Side-chain swaps in a nanobody against an archaeal DUF357 protein

A tryptophan on a helical face was the most distinctive residue of this site on the DUF357 domain-containing protein from a Candidatus Aenigmatarchaeota archaeon. The binder was a 113-residue nanobody. All structures and outcomes here were predicted by computer, and none came from an experiment.

Target sequence: MSTEEKLREEIKKWMKRLEEAVEKTRALNNKGGEFLANIKAYQSDSLHFYQKGDLIRSFEALIWAWAYLEIGKDIGILG

Starting nanobody: DVQLQASGGGSVQAGGSLRLSCVASQNIVGRKVMGWYRQVPGSQRERVALILPKFIYYAGSVEGRFTISRDNAKNSIYLQMNNLKPEDSAVYYCRARLIGDYWGQGTQVTVSS

A model of the two together, with the target as the first chain:
Amino acid sequence: MSTEEKLREEIKKWMKRLEEAVEKTRALNNKGGEFLANIKAYQSDSLHFYQKGDLIRSFEALIWAWAYLEIGKDIGILG
Amino acid sequence: DVQLQASGGGSVQAGGSLRLSCVASQNIVGRKVMGWYRQVPGSQRERVALILPKFIYYAGSVEGRFTISRDNAKNSIYLQMNNLKPEDSAVYYCRARLIGDYWGQGTQVTVSS
């Protein structure tokens, strides 16, 4: 399996895990709602870049979606 | 590995200002969750400020007095601390999160009343 093929599989795996995590996440205030909207925007960006073959930008968008999810929970605006 | 070097601490009177700097050894400041934490002896490290691409967080105790900023070209983050209070006295640490977790060695801030 090539490095590119491995990266494609990693992105798909983490996209699915992120979708599942986001589905279980709720906004706890208005700022949390803004976070969820931003997370979904990053998910959309990741898919967009994935479909265009820009795997680096796809992965970066995915990582930032996870960062907002983790930070949102950490600071108490997502649950 | 990433190394973070914090500086700019010192002693000031209450009401004074200090600016902390944190320089990373690699070009990572725009690609990590960067932040400042502080610790007094006997306590856990307390989150002070975080910076993400489209979001800045401040602890309630420092909001309006402290400003975090980032300079990607210098691979640095800063903490401008205004209207300092004795309860702001602590060792201040910078941290880089997201795919790794790295801490600086800390810089002492002492605010006398």
């Amino acid at each position: 399996m090539s490095t590119e093929e491995k990266l494609r599989e990693e992105i798909k795996k983490w996209m699915k895990r992120l979708e599942e995590a986001v589905e279980k996440t709720r906004a706890l205030n208005n700022k949390g709602g803004e976070f969820l909207a931003n997370i979904k925007a990053y998910q959309s960006d990741s898919l967009h870049f994935y479909q265009k073959g820009d795997l680096i930008r796809s992965f970066e968008a995915l990582i930032w979606a996870w960062a907002y999810l983790e930070i949102g929970k950490d600071i108490g605006i997502l649950g | 590995d990433v190394q973070l070097q914090a500086s700019g601490g010192g002693s000031v009177q209450a009401g004074g200002s200090l600016r902390l700097s944190c320089v990373a050894s690699q070009n990572i400041v725009g690609r990590k969750v960067m932040g400042w934490y502080r610790q007094v002896p006997g306590s856990q490290r307390e989150r002070v400020a975080l910076i993400l691409p489209k979001f800045i967080y401040y602890a309630g105790s420092v909001e309006g007095r402290f400003t975090i900023s980032r300079d990607n070209a210098k691979n640095s983050i800063y903490l401008q601390m205004n209207n300092l209070k004795p309860e702001d006295s602590a060792v201040y640490y910078c941290r880089a999160r997201l795919i790794g977790d790295y801490w600086g060695q800390g810089t002492q801030v002492t605010v006398s009343s």

Numbering runs sequentially along each chain, without an antibody scheme. At the start, all three binder CDR loops touched target Trp64, while CDR2 also reached target Lys31, Phe35, Tyr68, Ile71 and Ile75. Every swap was made in the binder, and each variant was compared with the baseline, meaning the best design up to that point.

1. L98G removed a CDR3 side chain that lay against target Ile63, Trp64 and Ala67. Placed in the baseline, the swap seemed unfavorable to predicted binding. The variant could not be positioned reliably on the target. Glycine probably left that hydrophobic patch uncovered and made the loop more flexible.

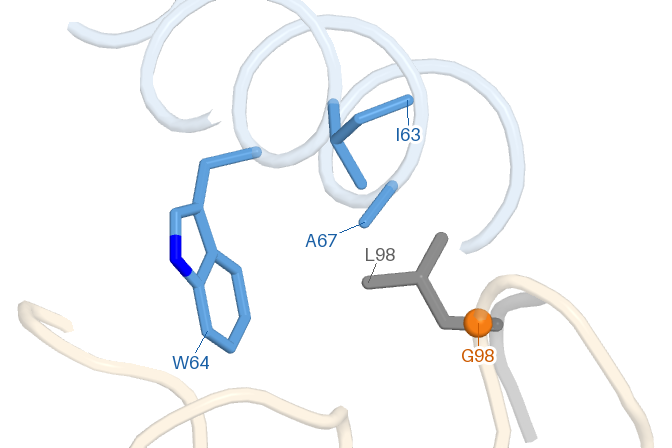
L98G beside target Ile63, Trp64 and Ala67, with the old side chain in gray, the new residue in orange and target residues in blue. These views use one predicted model apiece and draw its polar contacts as dashes; some don't hold up in repeat predictions, and the text doesn't count them.

2. R31F/L52N replaced a CDR1 arginine that grazed target Trp64 and a CDR2 leucine resting on target Trp64 and Tyr68. This variant was predicted to bind less tightly than the baseline. No dependable complex emerged. A polar amide may have suited those aromatic rings poorly, though the arginine swap could also have contributed.

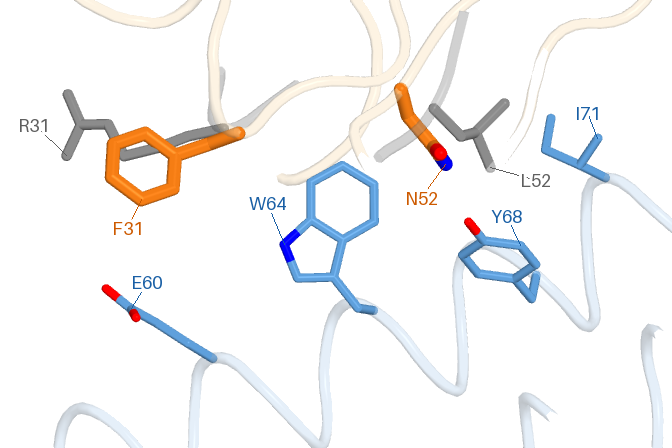
R31F/L52N laid onto the earlier design's pose, near target Glu60, Trp64, Tyr68 and Ile71.

3. Consider F55K/Y57L in CDR2, where Phe55 had touched target Lys31, Phe35 and Ile75, and Tyr57 had touched that same isoleucine. The pair worsened predicted binding and left the binding mode uncertain. One plausible cost was bringing a positive charge close to target Lys31.

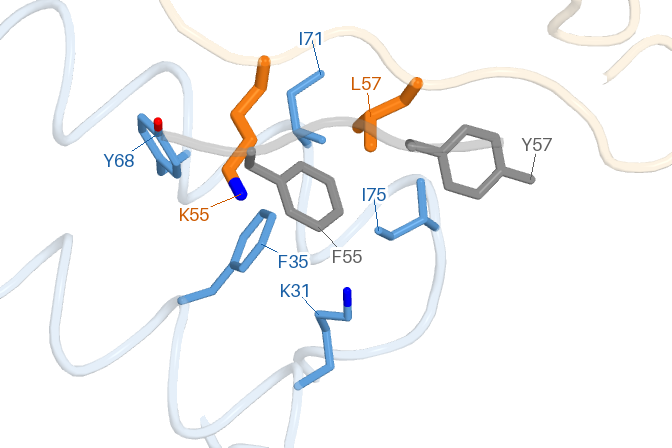
F55K/Y57L with target Lys31, Phe35, Tyr68, Ile71 and Ile75.

4. P53A changed the CDR2 proline that sat against target Trp64. In this variant, the modelled interaction was weakened, and new contacts could not be assigned. Proline restricts the backbone and stacks well on aromatic rings, so alanine may have given up both advantages.

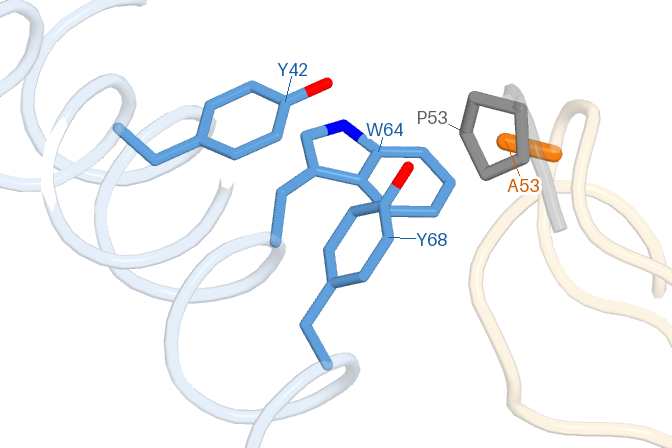
P53A near target Tyr42, Trp64 and Tyr68.

5. K54R/F55N altered adjacent CDR2 residues. Lys54 had made a backbone hydrogen bond to target Tyr68, and Phe55 had leaned on target Lys31, Phe35 and Ile75. The pair appeared favorable to predicted binding and became the baseline. Arg54 kept the backbone bond and reached target Asn38. Asn55 lay against target Phe35 and Tyr68 and hydrogen-bonded to target Asn38 and Tyr68. Binder Pro53 also gained contact with that tyrosine, while binder Leu50, Leu52 and Ile99 eased away from target Ile71, Trp64 and Ile63, respectively. The new polar network probably outweighed those losses, though neither swap was tested alone.

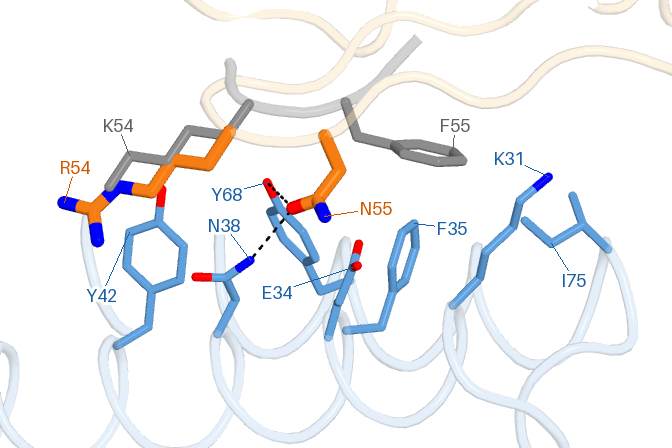
K54R/F55N among target Lys31, Phe35, Asn38, Tyr42 and Tyr68.

6. L50N/Y57F changed CDR2 Leu50, now only brushing target Ile71 and Ile75, and Tyr57, which rested on target Ile75. The variant was computed to bind far less tightly than the baseline, with no trustworthy placement. Asparagine may have been too polar beside the isoleucines, but the lost tyrosine hydroxyl could not be ruled out.

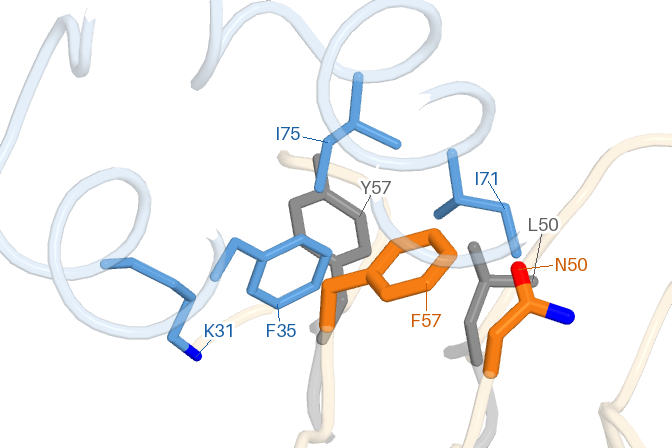
L50N/Y57F with target Lys31, Phe35, Ile71 and Ile75.

7. Take R31S/V33F in CDR1, where Arg31 had skimmed target Trp64 and Val33 had nestled against target Trp64 and Ile71. Predicted binding worsened greatly, and the complex was unresolved. A phenyl ring may have been too large for the space that valine filled, although the arginine was lost at the same time.

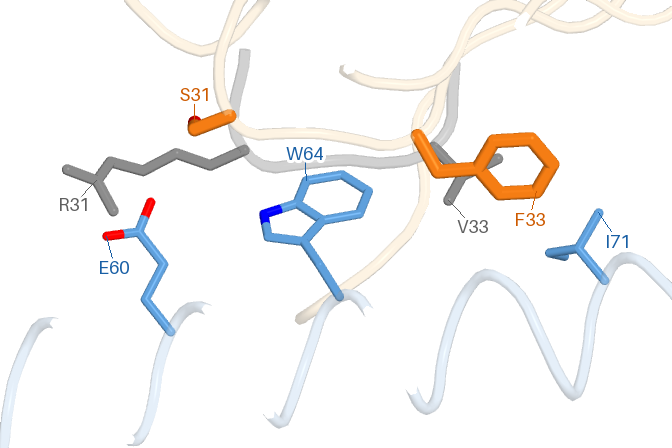
R31S/V33F near target Glu60, Trp64 and Ile71.

8. V33I/L50W enlarged CDR1 Val33, which touched target Trp64 and Ile71, and CDR2 Leu50, which only just reached target Ile71 and Ile75. The modelled interaction was severely weakened. No reliable contacts were available to explain it, but since both positions stayed hydrophobic, crowding was a reasonable guess.

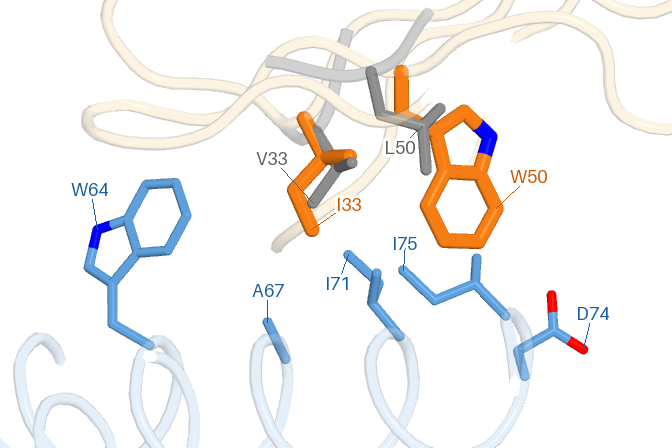
V33I/L50W with target Trp64, Ala67, Ile71, Asp74 and Ile75.

9. L52F/R97T replaced CDR2 Leu52, by now against target Tyr68 and Ile71, and CDR3 Arg97, which formed a salt bridge with target Asp74. Added to the baseline, the pair seemed unfavorable to predicted binding. The binder's orientation was uncertain. The rigid ring may have fitted poorly, or threonine may have been an inadequate substitute in CDR3.

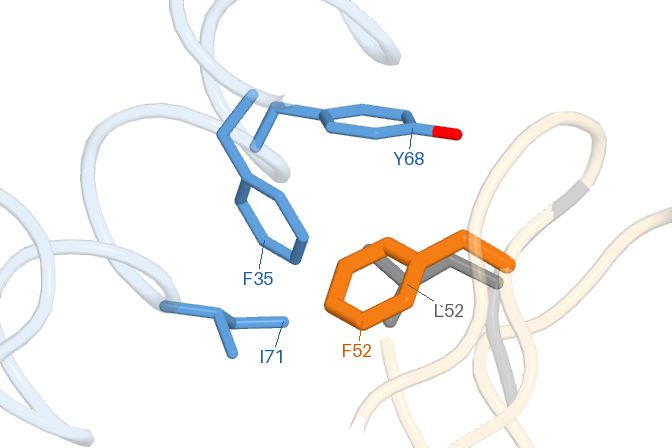
L52F beside target Phe35, Tyr68 and Ile71.

10. G30F/P53I changed CDR1 Gly30, marginally in touch with target Trp64, and CDR2 Pro53, seated against target Trp64 and Tyr68. This variant was predicted to bind much less tightly than the baseline, and it gave no credible complex. Glycine and proline both have unusual backbone preferences, so either swap could have distorted a loop.

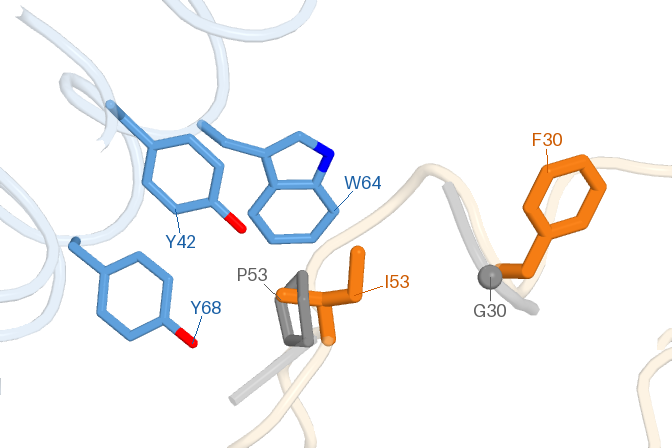
G30F/P53I near target Tyr42, Trp64 and Tyr68.

11. Consider Y57V/R97Y, which replaced the CDR2 tyrosine lying on target Ile75 and the CDR3 arginine paired with target Asp74. It greatly improved predicted binding and became the baseline. Val57 still met target Ile75, Tyr97 only grazed target Ile71, and binder Ile99 regained contact with target Ile63. The salt bridge from position 97 was evidently dispensable in this combination. A compact valine may have let the binder settle better, but the contacts did not explain so large a gain or show which swap produced it.

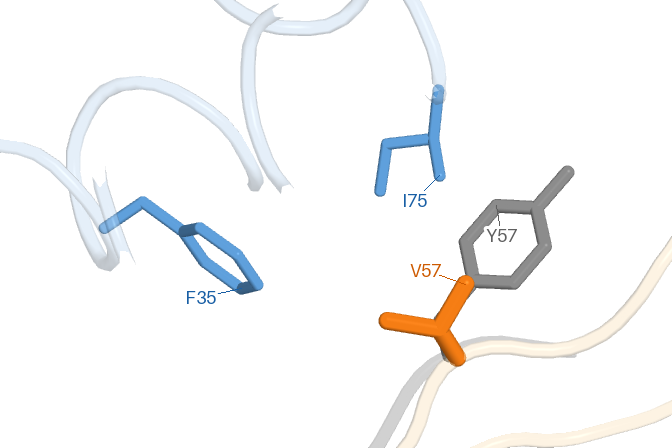
Y57V beside target Phe35 and Ile75.

12. K32L/L52A swapped CDR1 Lys32, at the fringe of target Trp64, and CDR2 Leu52, which now touched target Phe35, Tyr68 and Ile71. The computed interaction was greatly weakened, with no clear docking arrangement. Alanine probably left a gap among those hydrophobic side chains, though its effect was not separated from that of K32L.

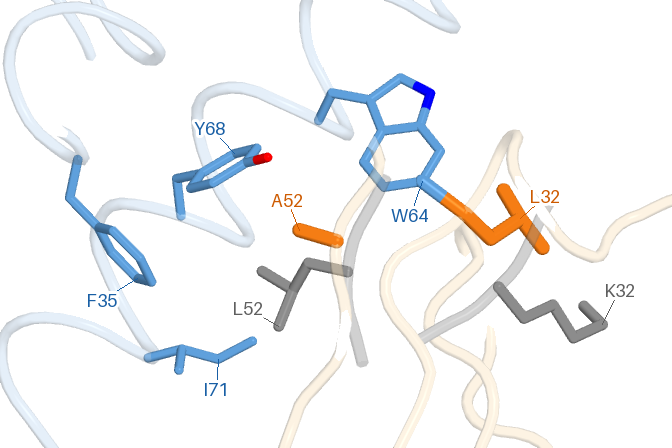
K32L/L52A with target Phe35, Trp64, Tyr68 and Ile71.

13. R54T shortened the CDR2 arginine that lay along target Asn38 and Tyr42 and made a backbone hydrogen bond to target Tyr68. On its own, the swap appeared highly unfavorable to predicted binding. The new contacts were uncertain. Threonine likely lacked the reach of arginine, and its branching near the backbone may have disturbed the loop.

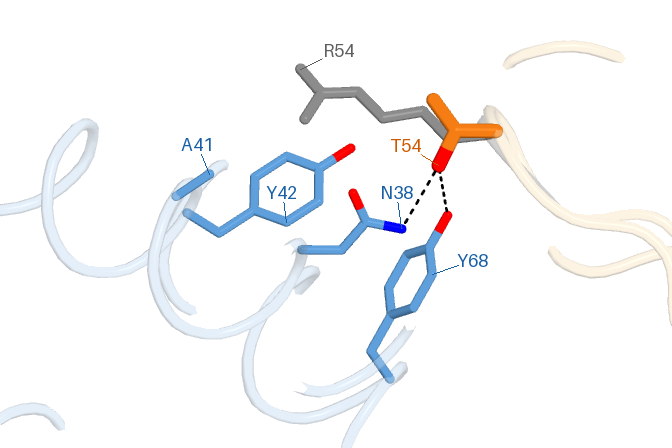
R54T near target Asn38, Ala41, Tyr42 and Tyr68.

14. L52E/N55E put two glutamates into CDR2. Leu52 had touched target Phe35, Tyr68 and Ile71, while Asn55 had met both rings and hydrogen-bonded to target Asn38 and Tyr68. The variant was expected to bind far less tightly than the baseline and could not be placed with confidence. Burying charges without partners is costly, and glutamate cannot ordinarily donate side-chain hydrogen bonds, so both swaps were plausible causes.

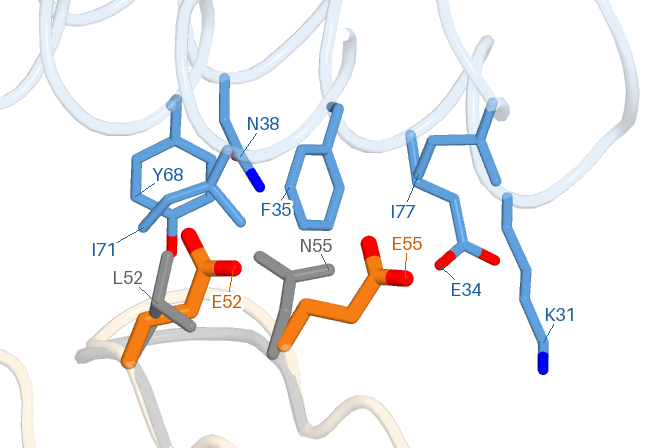
L52E/N55E laid onto the earlier design's pose, among target Glu34, Phe35, Asn38, Tyr68 and Ile71.

15. Take K32S, at a CDR1 lysine that made only glancing contact with target Trp64. It improved predicted binding and was carried forward. Ser32 touched the tryptophan just as lightly, and binder Ile99 lost its contact with target Ile63, so the contacts offered no clear explanation. A small, uncharged residue may simply have suited the loop better.

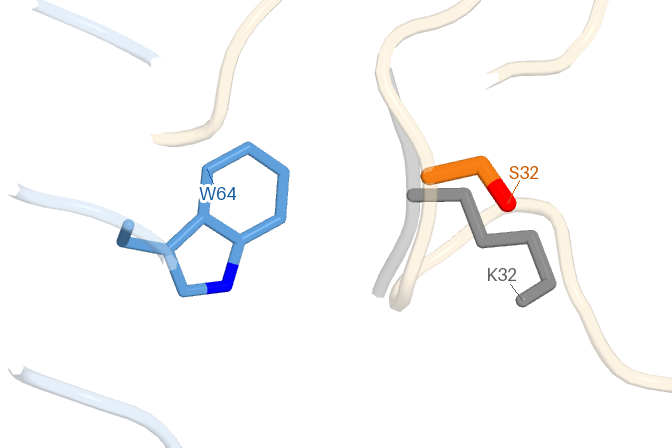
K32S beside target Trp64.

16. S32F/N55F replaced CDR1 Ser32, which skimmed target Trp64, and CDR2 Asn55, which touched target Phe35 and hydrogen-bonded to target Asn38 and Tyr68. In this variant, the modelled interaction was sharply weakened. Phe32 still only brushed the tryptophan, while Phe55 rested on target Lys31 and Phe35 without the hydrogen bonds. Binder Leu52 lost target Phe35, and binder Arg54 lost target Asn38 and Tyr42. As in variant 5, this suggested that the CDR2 polar network mattered, although position 55 was again not changed alone.

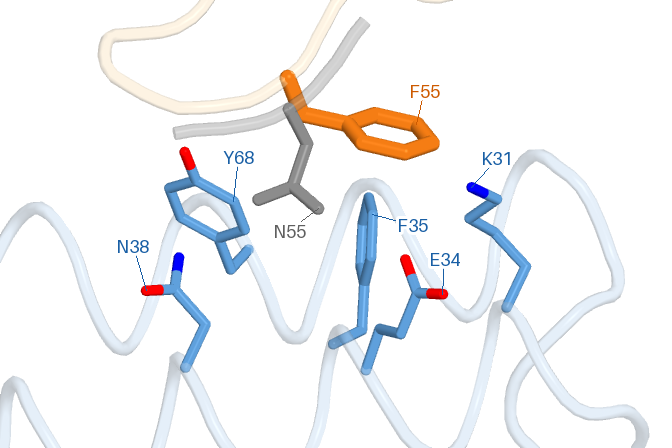
N55F with target Lys31, Glu34, Phe35, Asn38 and Tyr68.

17. L50P/Y97F changed CDR2 Leu50 and CDR3 Tyr97, each in faint contact with target Ile71. Placed in the baseline, the pair seemed strongly unfavorable to predicted binding, and no dependable pose resulted. Proline lacks a backbone amide hydrogen and may have disrupted the strand entering CDR2, though the tyrosine hydroxyl could also have mattered.

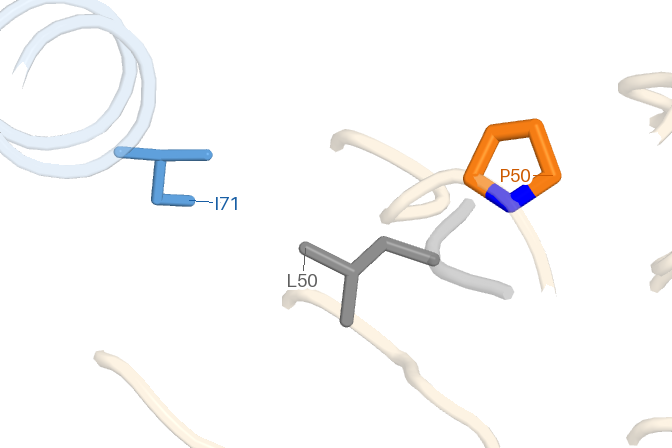
L50P laid onto the earlier design's pose, beside target Ile71.

18. L98S replaced the CDR3 leucine that covered target Ile63 and Trp64. This variant was predicted to bind far less tightly than the baseline. Ser98 lost both contacts and only just reached target Ala67. Together with L98G, this implied that the patch needed a substantial hydrophobic side chain.

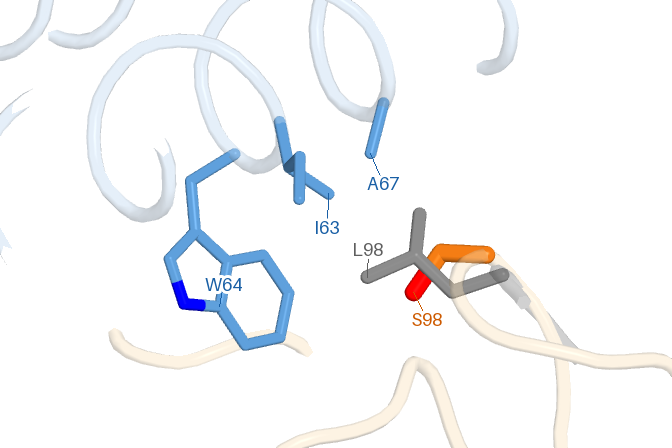
L98S near target Ile63, Trp64 and Ala67.

The best design overall was variant 15, which carried K32S/K54R/F55N/Y57V/R97Y. It was predicted to bind far better than the starting nanobody, and its interface was modelled with confidence.

Final nanobody: DVQLQASGGGSVQAGGSLRLSCVASQNIVGRSVMGWYRQVPGSQRERVALILPRNIVYAGSVEGRFTISRDNAKNSIYLQMNNLKPEDSAVYYCRAYLIGDYWGQGTQVTVSS

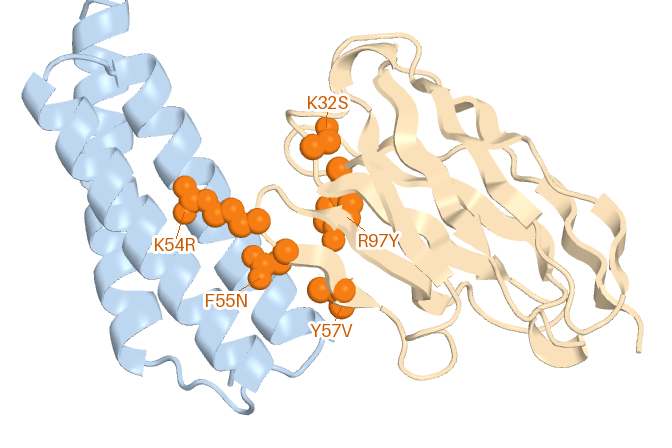
The whole final complex, with the target in pale blue, the binder in pale orange and the side chains that differ from the start as orange spheres.

The predictions favored a closely fitted hydrophobic center. Binder Val33, Pro53 and Leu98 surrounded target Trp64, binder Leu52 lay among target Phe35, Tyr68 and Ile71, and binder Val57 met target Phe35 and Ile75. Single swaps supported proline at 53 and leucine at 98, while the case for modest aliphatic side chains at 33, 52 and 57 rested on paired swaps.

Beside that center, the models favored precise polar contacts. Binder Asn55 hydrogen-bonded to target Asn38 and Tyr68, and the long binder Arg54 ran past target Asn38 and Tyr42 to a salt bridge with target Asp45. Binder Arg31 and the framework residues Arg47 and Glu63 paired with target Glu60, Asp74 and Lys31, respectively, though none of those bridges was tested in isolation. At binder position 32, serine was preferred to lysine.

The predictions argued against shrinking binder residues 53, 54 or 98. With less certainty, they also disfavored extra bulk at 33, departures from leucine at 50 or 52, and charged or aromatic side chains at 55.